# Editing a nanobody against serine acetyltransferase

The target is serine acetyltransferase, an enzyme of cysteine biosynthesis. The site considered here consists almost entirely of loops and mixes charged, polar and hydrophobic residues.

Target sequence: MINSKKDYKYYLQADKIANRYTDKRFPVIWFDEIWIFLKLLRKTEYLKNCKKGFIGKLRYSFYRILLERKSIQIGFSIPLNVFGPGLSISHRGTIVVNSNAKIGRNCRVSTGVTIGDRTVIGDNVFIAPGVICFGGVSIADNIAIGANSVVNKSFLTPNVTIAGSPANIVNSNRGATDQVVVYATEILDSQLKSNF

Starting nanobody: DVQLVESGGGLVQAGGSLRLSCAASGFTDTLSPAYWGRQAPGKGREWVSGITGNGRDTAYASSVKGRFTISRDNAKNTLYLQMNNLKPEDTALYYCARYDYDTSYTLYWGQGTQVTVSS

Predicted structure:
């Protein structure tokens, strides 16, 4: 959760790395609807969590409206303070996430995804298109979730691939690797460490 | 400041039992999933067991299934690992791990407790 200006800058930079915007040319970045959404999301989280008083509430309300309008345009129902840093979103389209969900670092979320109430997801999870999570399930680190899967039970074994309706472990030797998830927080932490 | 402190390790003969504890402090989210991992000398970290926040669902590595039991006491903010029928292969430094979604969305690891199983 963004609890300071330092956290806000970290989240933005991690999200930028996670979506590979560091590799994109300026005109592409300017028109990227996902990047515009992510900047609004993190700014609104920062204002909600860290700014107080009358002026702070006005700034929050303004950015909340901008975020809502962008969200409607691209099909996102993504609440504040659900996703950790390094959120990767590949495409516009319907994404629905419950406000009581908790999701770790470097999550990659595809379109057509629904994440239900009390869902808890670890770090470095890949959520393929059309995945539905419901029933208050827990998903461990480095899990890859195959397309059109229905996750209605918990998966506490990390580094596995799950798929199906209902989902089951389909590969116990391979999870979400760096081929499907950008490990953005690890990359960023390495960059920050080398600069000290 | 979040902290995880493991205890209950020691020296035990093969076939024996130990109960590990992991006391959590400074966590604002007491209902997150929790895990046990281990690291034997000269080997990488191995996932051992996991438990859901409400304690109702568990998972185990194949090497420990049927011998180890994970549990938690959310009122005491404490995670447990009951280890029965211990084998020399179970010799490792045992770590607990837990999320804090309210501060940093990170998996925190404890410093570990040593378990040594003699033949």
């Amino acid at each position: 959760m963004i609890n300071s200006k330092k956290d806000y800058k970290y989240y933005l930079q991690a999200d930028k790395i996670a979506n590979r915007y560091t590799d994109k040319r300026f005109p592409v970045i300017w028109f990227d609807e996902i990047w515009i959404f992510l900047k609004l999301l993190r700014k609104t989280e920062y204002l909600k969590n860290c700014k107080k008083g009358f002026i702070g509430k006005l700034r929050y309300s303004f950015y909340r409206i901008l975020l809502e309008r962008k969200s409607i345009q691209i099909g996102f129902s993504i609440p504040l303070n659900v996703f950790g840093p390094g959120l990767s979103i590949s495409h516009r389209g319907t994404i629905v996430v419950n406000s009581n969900a908790k999701i770790g670092r470097n999550c990659r979320v595809s379109t057509g995804v629904t994440i239900g109430d009390r869902t808890v997801i670890g770090d470095n999870v890949f959520i393929a298109p059309g995945v539905i999570c419901f029933g208050g399930v827990s998903i461990a680190d480095n899990i890859a979730i195959g397309a059109n899967s229905v996750v209605n039970k918990s998966f506490l074994t990390p580094n596995v691939t799950i798929a199906g309706s209902p989902a089951n472990i389909v590969n116990s030797n391979r999870g979400a690797t760096d081929q499907v998830v950008v490990y953005a927080t690890e990359i960023l932490d390495s960059q920050l460490k080398s600069n000290f | 400041d979040v902290q995880l402190v493991e205890s209950g390790g020691g020296l035990v003969q093969a076939g024996g039992s130990l109960r590990l504890s992991c006391a959590a402090s400074g966590f604002t989210d007491t209902l997150s999933p929790a895990y046990w991992g281990r690291q034997a000398p000269g080997k990488g970290r191995e996932w051992v067991s996991g438990i859901t926040g409400n304690g109702r669902d568990t998972a185990y590595a194949s090497s420990v299934k049927g011998r180890f039991t994970i549990s938690r006491d959310n009122a005491k903010n404490t995670l447990y690992l009951q280890m029965n029928n211990l084998k020399p292969e179970d010799t490792a430094l045992y770590y607990c791990a837990r999320y804090d979604y309210d501060t940093s969305y990170t998996l925190y690891w404890g410093q570990g407790t040593q378990v040594t199983v003699s033949s």

All structures and binding outcomes here come from computation, not measurement. Each design is compared with the parent sequence, meaning the best one so far. Edits are always in the binder, and numbering runs sequentially along each chain, without an antibody scheme.

## Y99->W

What is Y99->W, in CDR3, likely to do to binding? Likely diminish it greatly.

The binder's Y99 rests against target G122 and D123, hydrogen-bonding to D141 and the D123 backbone. With tryptophan, the binder cannot be placed reliably. The larger ring may fit poorly at this acidic spot, and it lacks tyrosine's hydroxyl.

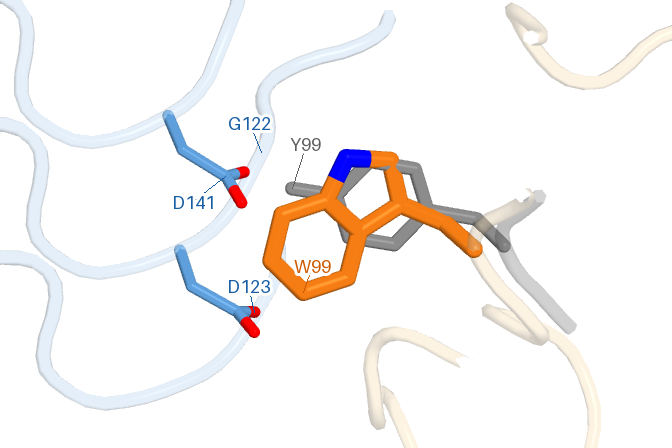
Y99->W overlaid on the parent's pose, with the old side chain gray, the new one orange, and target G122, D123 and D141 blue. Here and below, any dashes link polar atoms that lie close in one sampled model; the text goes by what most predictions agree on, which may be fewer bonds.

## Y99->K

Does Y99->K leave binding unchanged? No, predicted binding goes up sharply.

Lysine trades the tyrosine's packing and hydrogen bonds for a salt bridge with target D123, while binder Y105 gains contact with target P85 and R105. A flexible, positive side chain probably suits the acidic patch better than either ring. K99 joins the parent sequence.

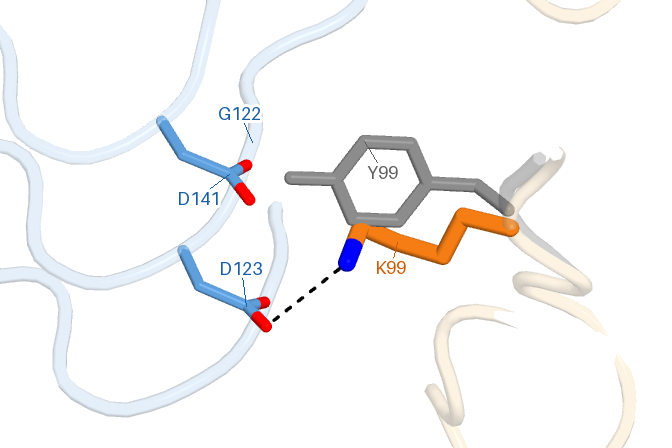
Y99->K beside target G122, D123 and D141.

## P33->K

Is the CDR1 edit P33->K affinity-enhancing, affinity-reducing or neutral? It is predicted to be strongly affinity-reducing.

Proline sits against target V120, whereas lysine only grazes that residue and its surroundings. The salt bridge to target K102 also shifts from binder D29 to D102. Losing a compact hydrophobic contact, and perhaps proline's loop rigidity, may explain the drop. P33 stays.

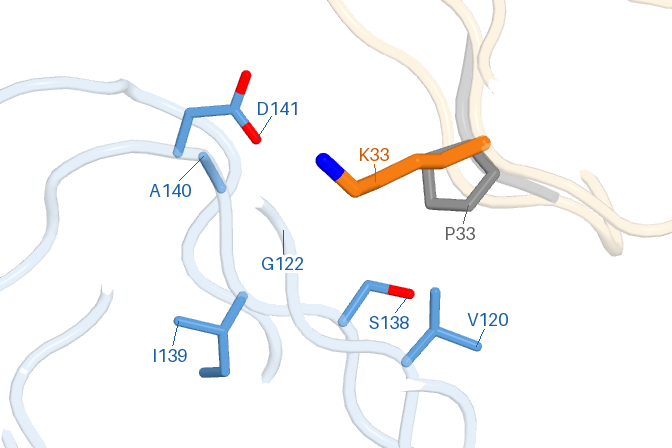
P33->K near target V120, G122 and S138 through D141.

## D57->Y

What is D57->Y, in CDR2, likely to do to binding? Likely diminish it.

Aspartate makes only glancing contact with target S154 and L156. Tyrosine lies against S154, but that added contact apparently fails to make up for replacing a small acidic group with a bulky ring. The edit is dropped.

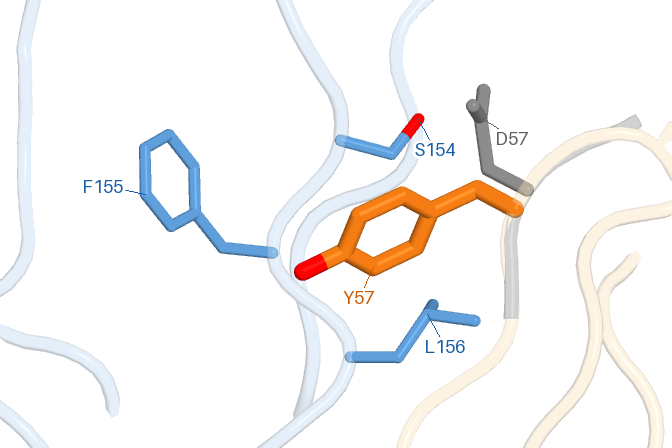
D57->Y beside target S154, F155 and L156.

## T103->S

Does T103->S, in CDR3, leave binding unchanged? Yes, predicted binding is about the same.

Both residues form a backbone-to-backbone hydrogen bond with target M1, which should not need threonine's methyl group. Binder Y105 gains contact with target Y11 without evident benefit. The parent sequence keeps T103.

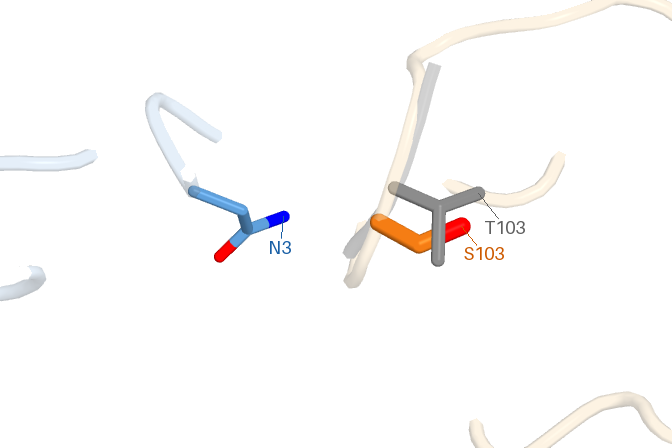
T103->S near target N3.

## T103->V

How does T103->V classify: affinity-enhancing, affinity-reducing or neutral? Neutral, as modelled.

With valine, the hydrogen bond to target M1 gives way to faint contact with M1 and N3. Elsewhere, binder D102 gains a salt bridge to target K102, and binder Y105 meets target Y11. These changes may offset one another, and the edit is not kept.

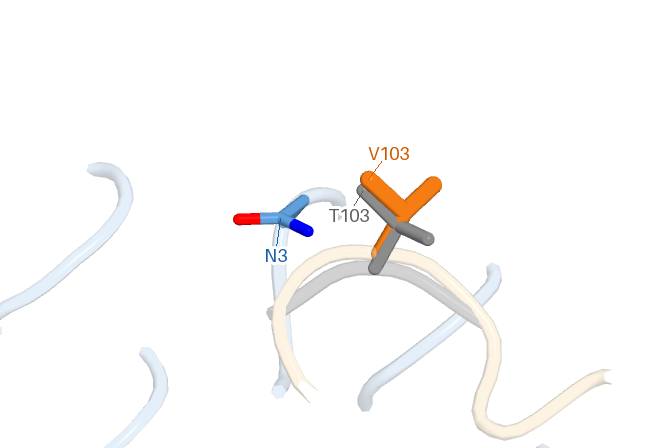
T103->V near target N3.

## G50->Q

What is the likely effect of G50->Q, in CDR2? Binding is expected to weaken.

Glycine hardly reaches target L156, while glutamine presses against it and hydrogen-bonds to its backbone. Polar contacts appear elsewhere too. However, binder P33 loses its packing with target V120, binder W47 its packing with target T157, and binder D29 its salt bridge to target K102. The added bulk may shift the binder off these supports, and G50 stays.

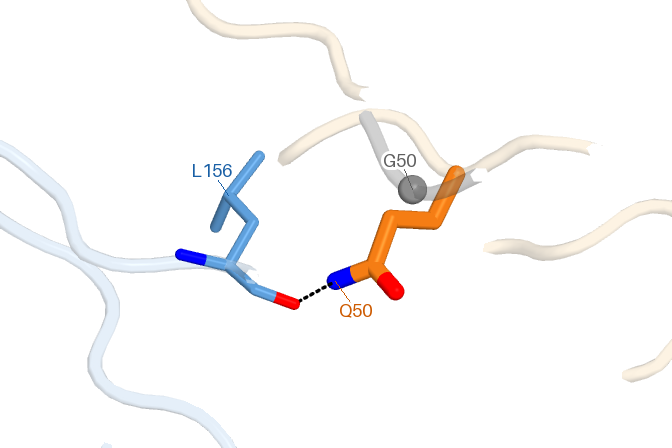
G50->Q beside target L156.

## D57->E

Does D57->E leave binding unchanged? No, computed binding goes up.

Glutamate settles against target S154 and hydrogen-bonds to both its side chain and its backbone. An extra methylene seems to bring the carboxylate within reach of partners that aspartate only brushes and tyrosine does not hydrogen-bond to. E57 joins the parent sequence.

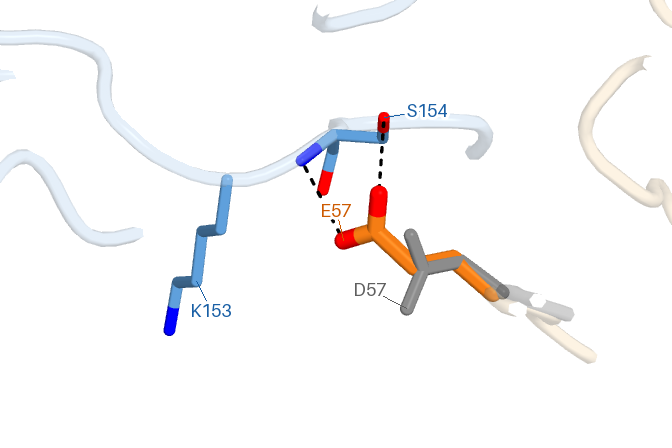
D57->E beside target K153 and S154.

## Y105->N

Is the CDR3 edit Y105->N affinity-enhancing, affinity-reducing or neutral? Affinity-enhancing, by prediction.

Tyrosine lies across target F83 to P85 and I103 to R105. Asparagine keeps only the P85 packing, but the backbones of binder N105 and S104 now hydrogen-bond to target R105, and that of binder D102 to target N3. The smaller residue may let the loop settle into these bonds, outweighing a new close approach between the positive charges of binder K99 and target R105. N105 is carried forward.

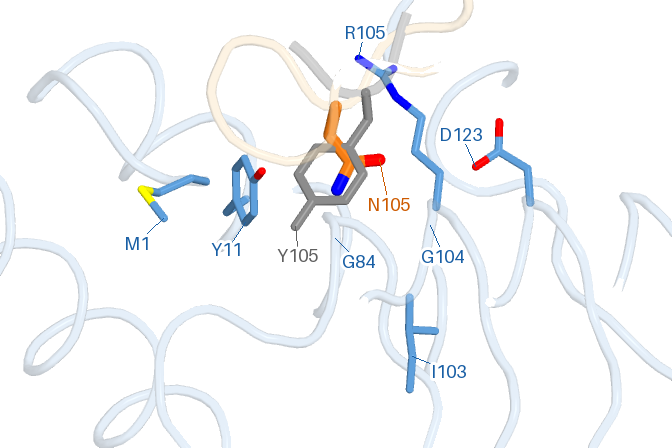
Y105->N among target M1, Y11, G84, I103, G104, R105 and D123.

## Y101->F

What is Y101->F, in CDR3, likely to do to binding? Likely nothing.

Phenylalanine preserves the packing against target K102, I103 and V120 and the backbone hydrogen bond with M1. The bond to the target's I121 backbone disappears, suggesting that the hydroxyl contributes little. The parent sequence retains Y101.

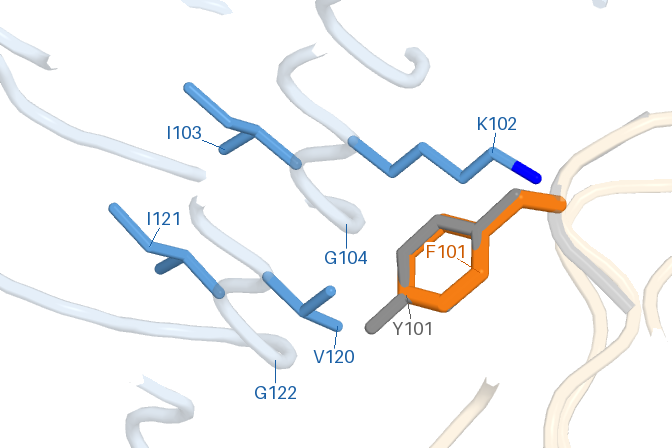
Y101->F beside target K102 to G104 and V120 to G122.

## T58->A

Does T58->A, in CDR2, leave binding unchanged? Yes, it is essentially unchanged in the prediction.

Threonine and alanine both just skim target L156, so trimming the side chain probably removes nothing important. The edit is not kept.

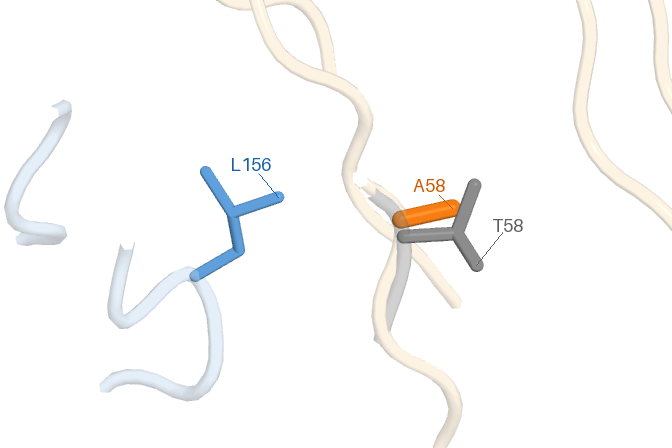
T58->A near target L156.

## D102->N

Would the CDR3 edit D102->N count as affinity-enhancing, affinity-reducing or neutral? It is computed to be neutral.

The binder's backbone still hydrogen-bonds to target N3, and asparagine adds a hydrogen bond to target K102. A negative charge seems unnecessary here, and the new bond brings no clear gain. Binder D102 stays.

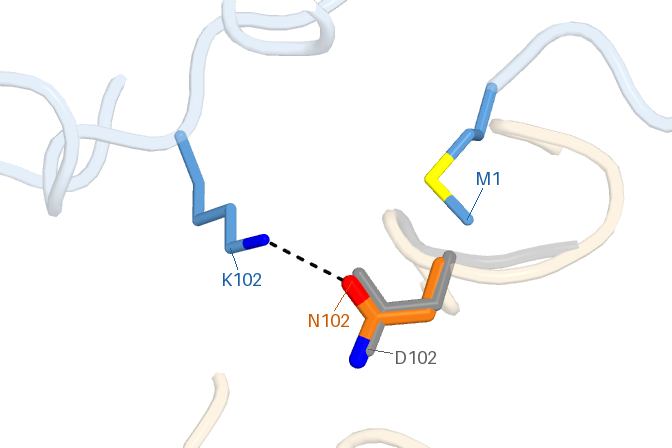
D102->N beside target M1 and K102.

## T58->E

What is T58->E likely to do to binding? Likely very little.

Glutamate, like threonine, has only marginal contact with target L156. Together with the alanine design, this suggests a peripheral position that tolerates differences in size and charge. The parent sequence keeps T58.

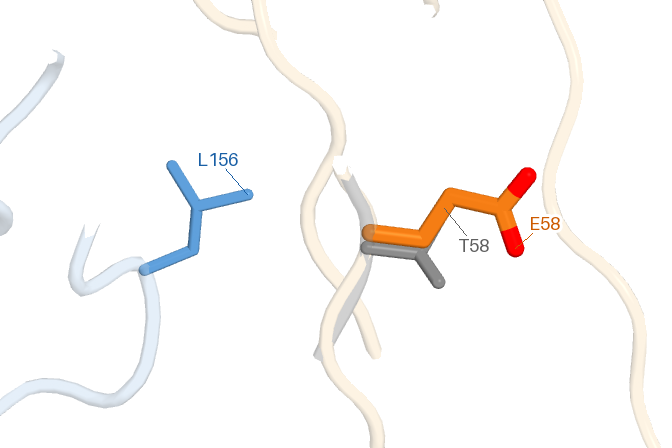
T58->E near target L156.

## Y101->K

Does Y101->K leave binding unchanged? No, predicted binding falls steeply.

The tyrosine ring covers target K102, I103 and V120, but the lysine design yields no trustworthy arrangement of the complex. Since phenylalanine is tolerated, the likely cause is loss of the ring, perhaps worsened by a positive charge near target K102. Y101 stays.

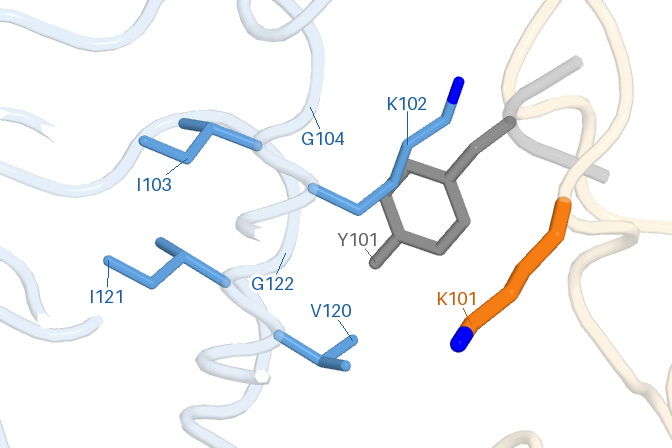
Y101->K with target K102 to G104 and V120 to G122.

## T106->D

Is T106->D, in CDR3, affinity-enhancing, affinity-reducing or neutral? The prediction is neutral.

A hydrogen bond to target R105 becomes a salt bridge. The cost of stripping water from the charged groups may cancel their added attraction. The edit is not carried forward.

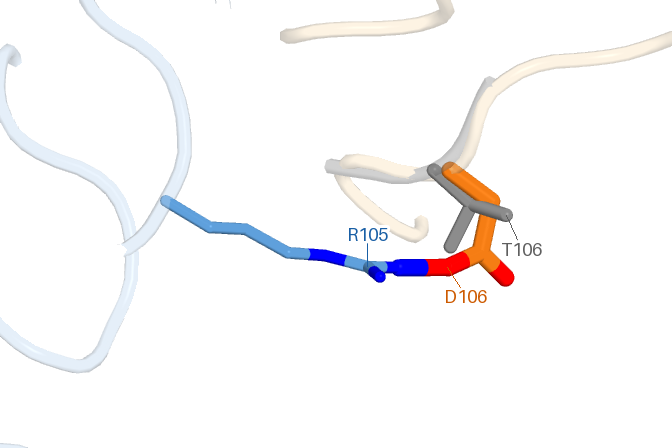
T106->D beside target R105.

## E57->R

What is E57->R likely to do to binding? Likely diminish it severely.

Glutamate hydrogen-bonds to target S154, whereas the arginine design has no dependable placement from which to read contacts. Arginine is larger, positive and a hydrogen-bond donor, so it probably cannot stand in for the carboxylate, and target K153 may repel it. E57 stays.

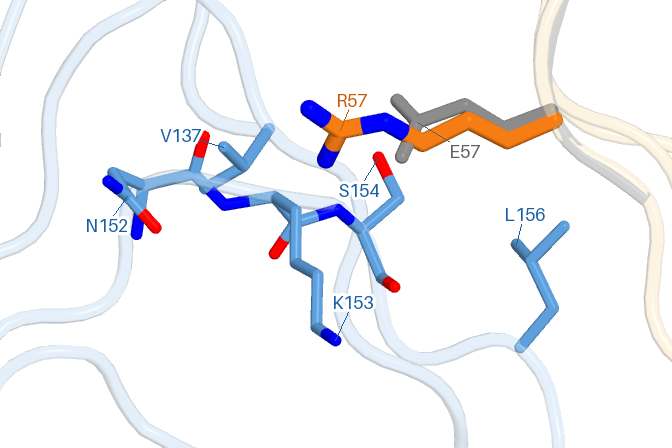
E57->R overlaid on the parent's pose, with target V137, N152, K153, S154 and L156.

## D57->E/Y99->K/Y105->N

The best design overall carries D57->E/Y99->K/Y105->N. It is predicted to bind far better than the starting nanobody, and its interface is modelled with confidence.

Final sequence: DVQLVESGGGLVQAGGSLRLSCAASGFTDTLSPAYWGRQAPGKGREWVSGITGNGRETAYASSVKGRFTISRDNAKNTLYLQMNNLKPEDTALYYCARKDYDTSNTLYWGQGTQVTVSS

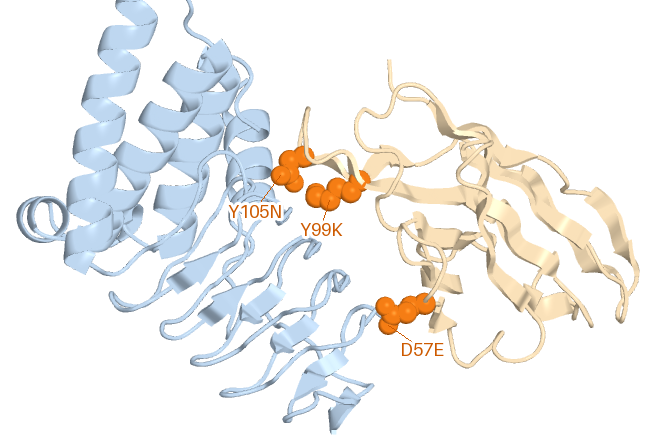
The whole final complex, with the target pale blue, the binder pale orange and the side chains of D57->E/Y99->K/Y105->N as orange spheres.

## What this target wants from a binder

In CDR3, the predictions favor lysine at binder position 99 to pair with target D123, and an aromatic ring at 101 to cover target K102, I103 and V120. At 105 they prefer asparagine to tyrosine, with the loop's backbone hydrogen-bonding to target R105.

Outside CDR3, they favor glutamate at 57 to reach target S154, proline at 33 against target V120, and glycine at 50. Binder W47, T52 and A59 lie against target L156 to P158, though no edit tests them. Positions 58, 102, 103 and 106 accept the edits tried without clear gain.

The predictions argue against tryptophan at 99, lysine at 33 or 101, arginine or tyrosine at 57, and glutamine at 50. An added contact does not by itself raise predicted affinity, so weigh each one against what it displaces.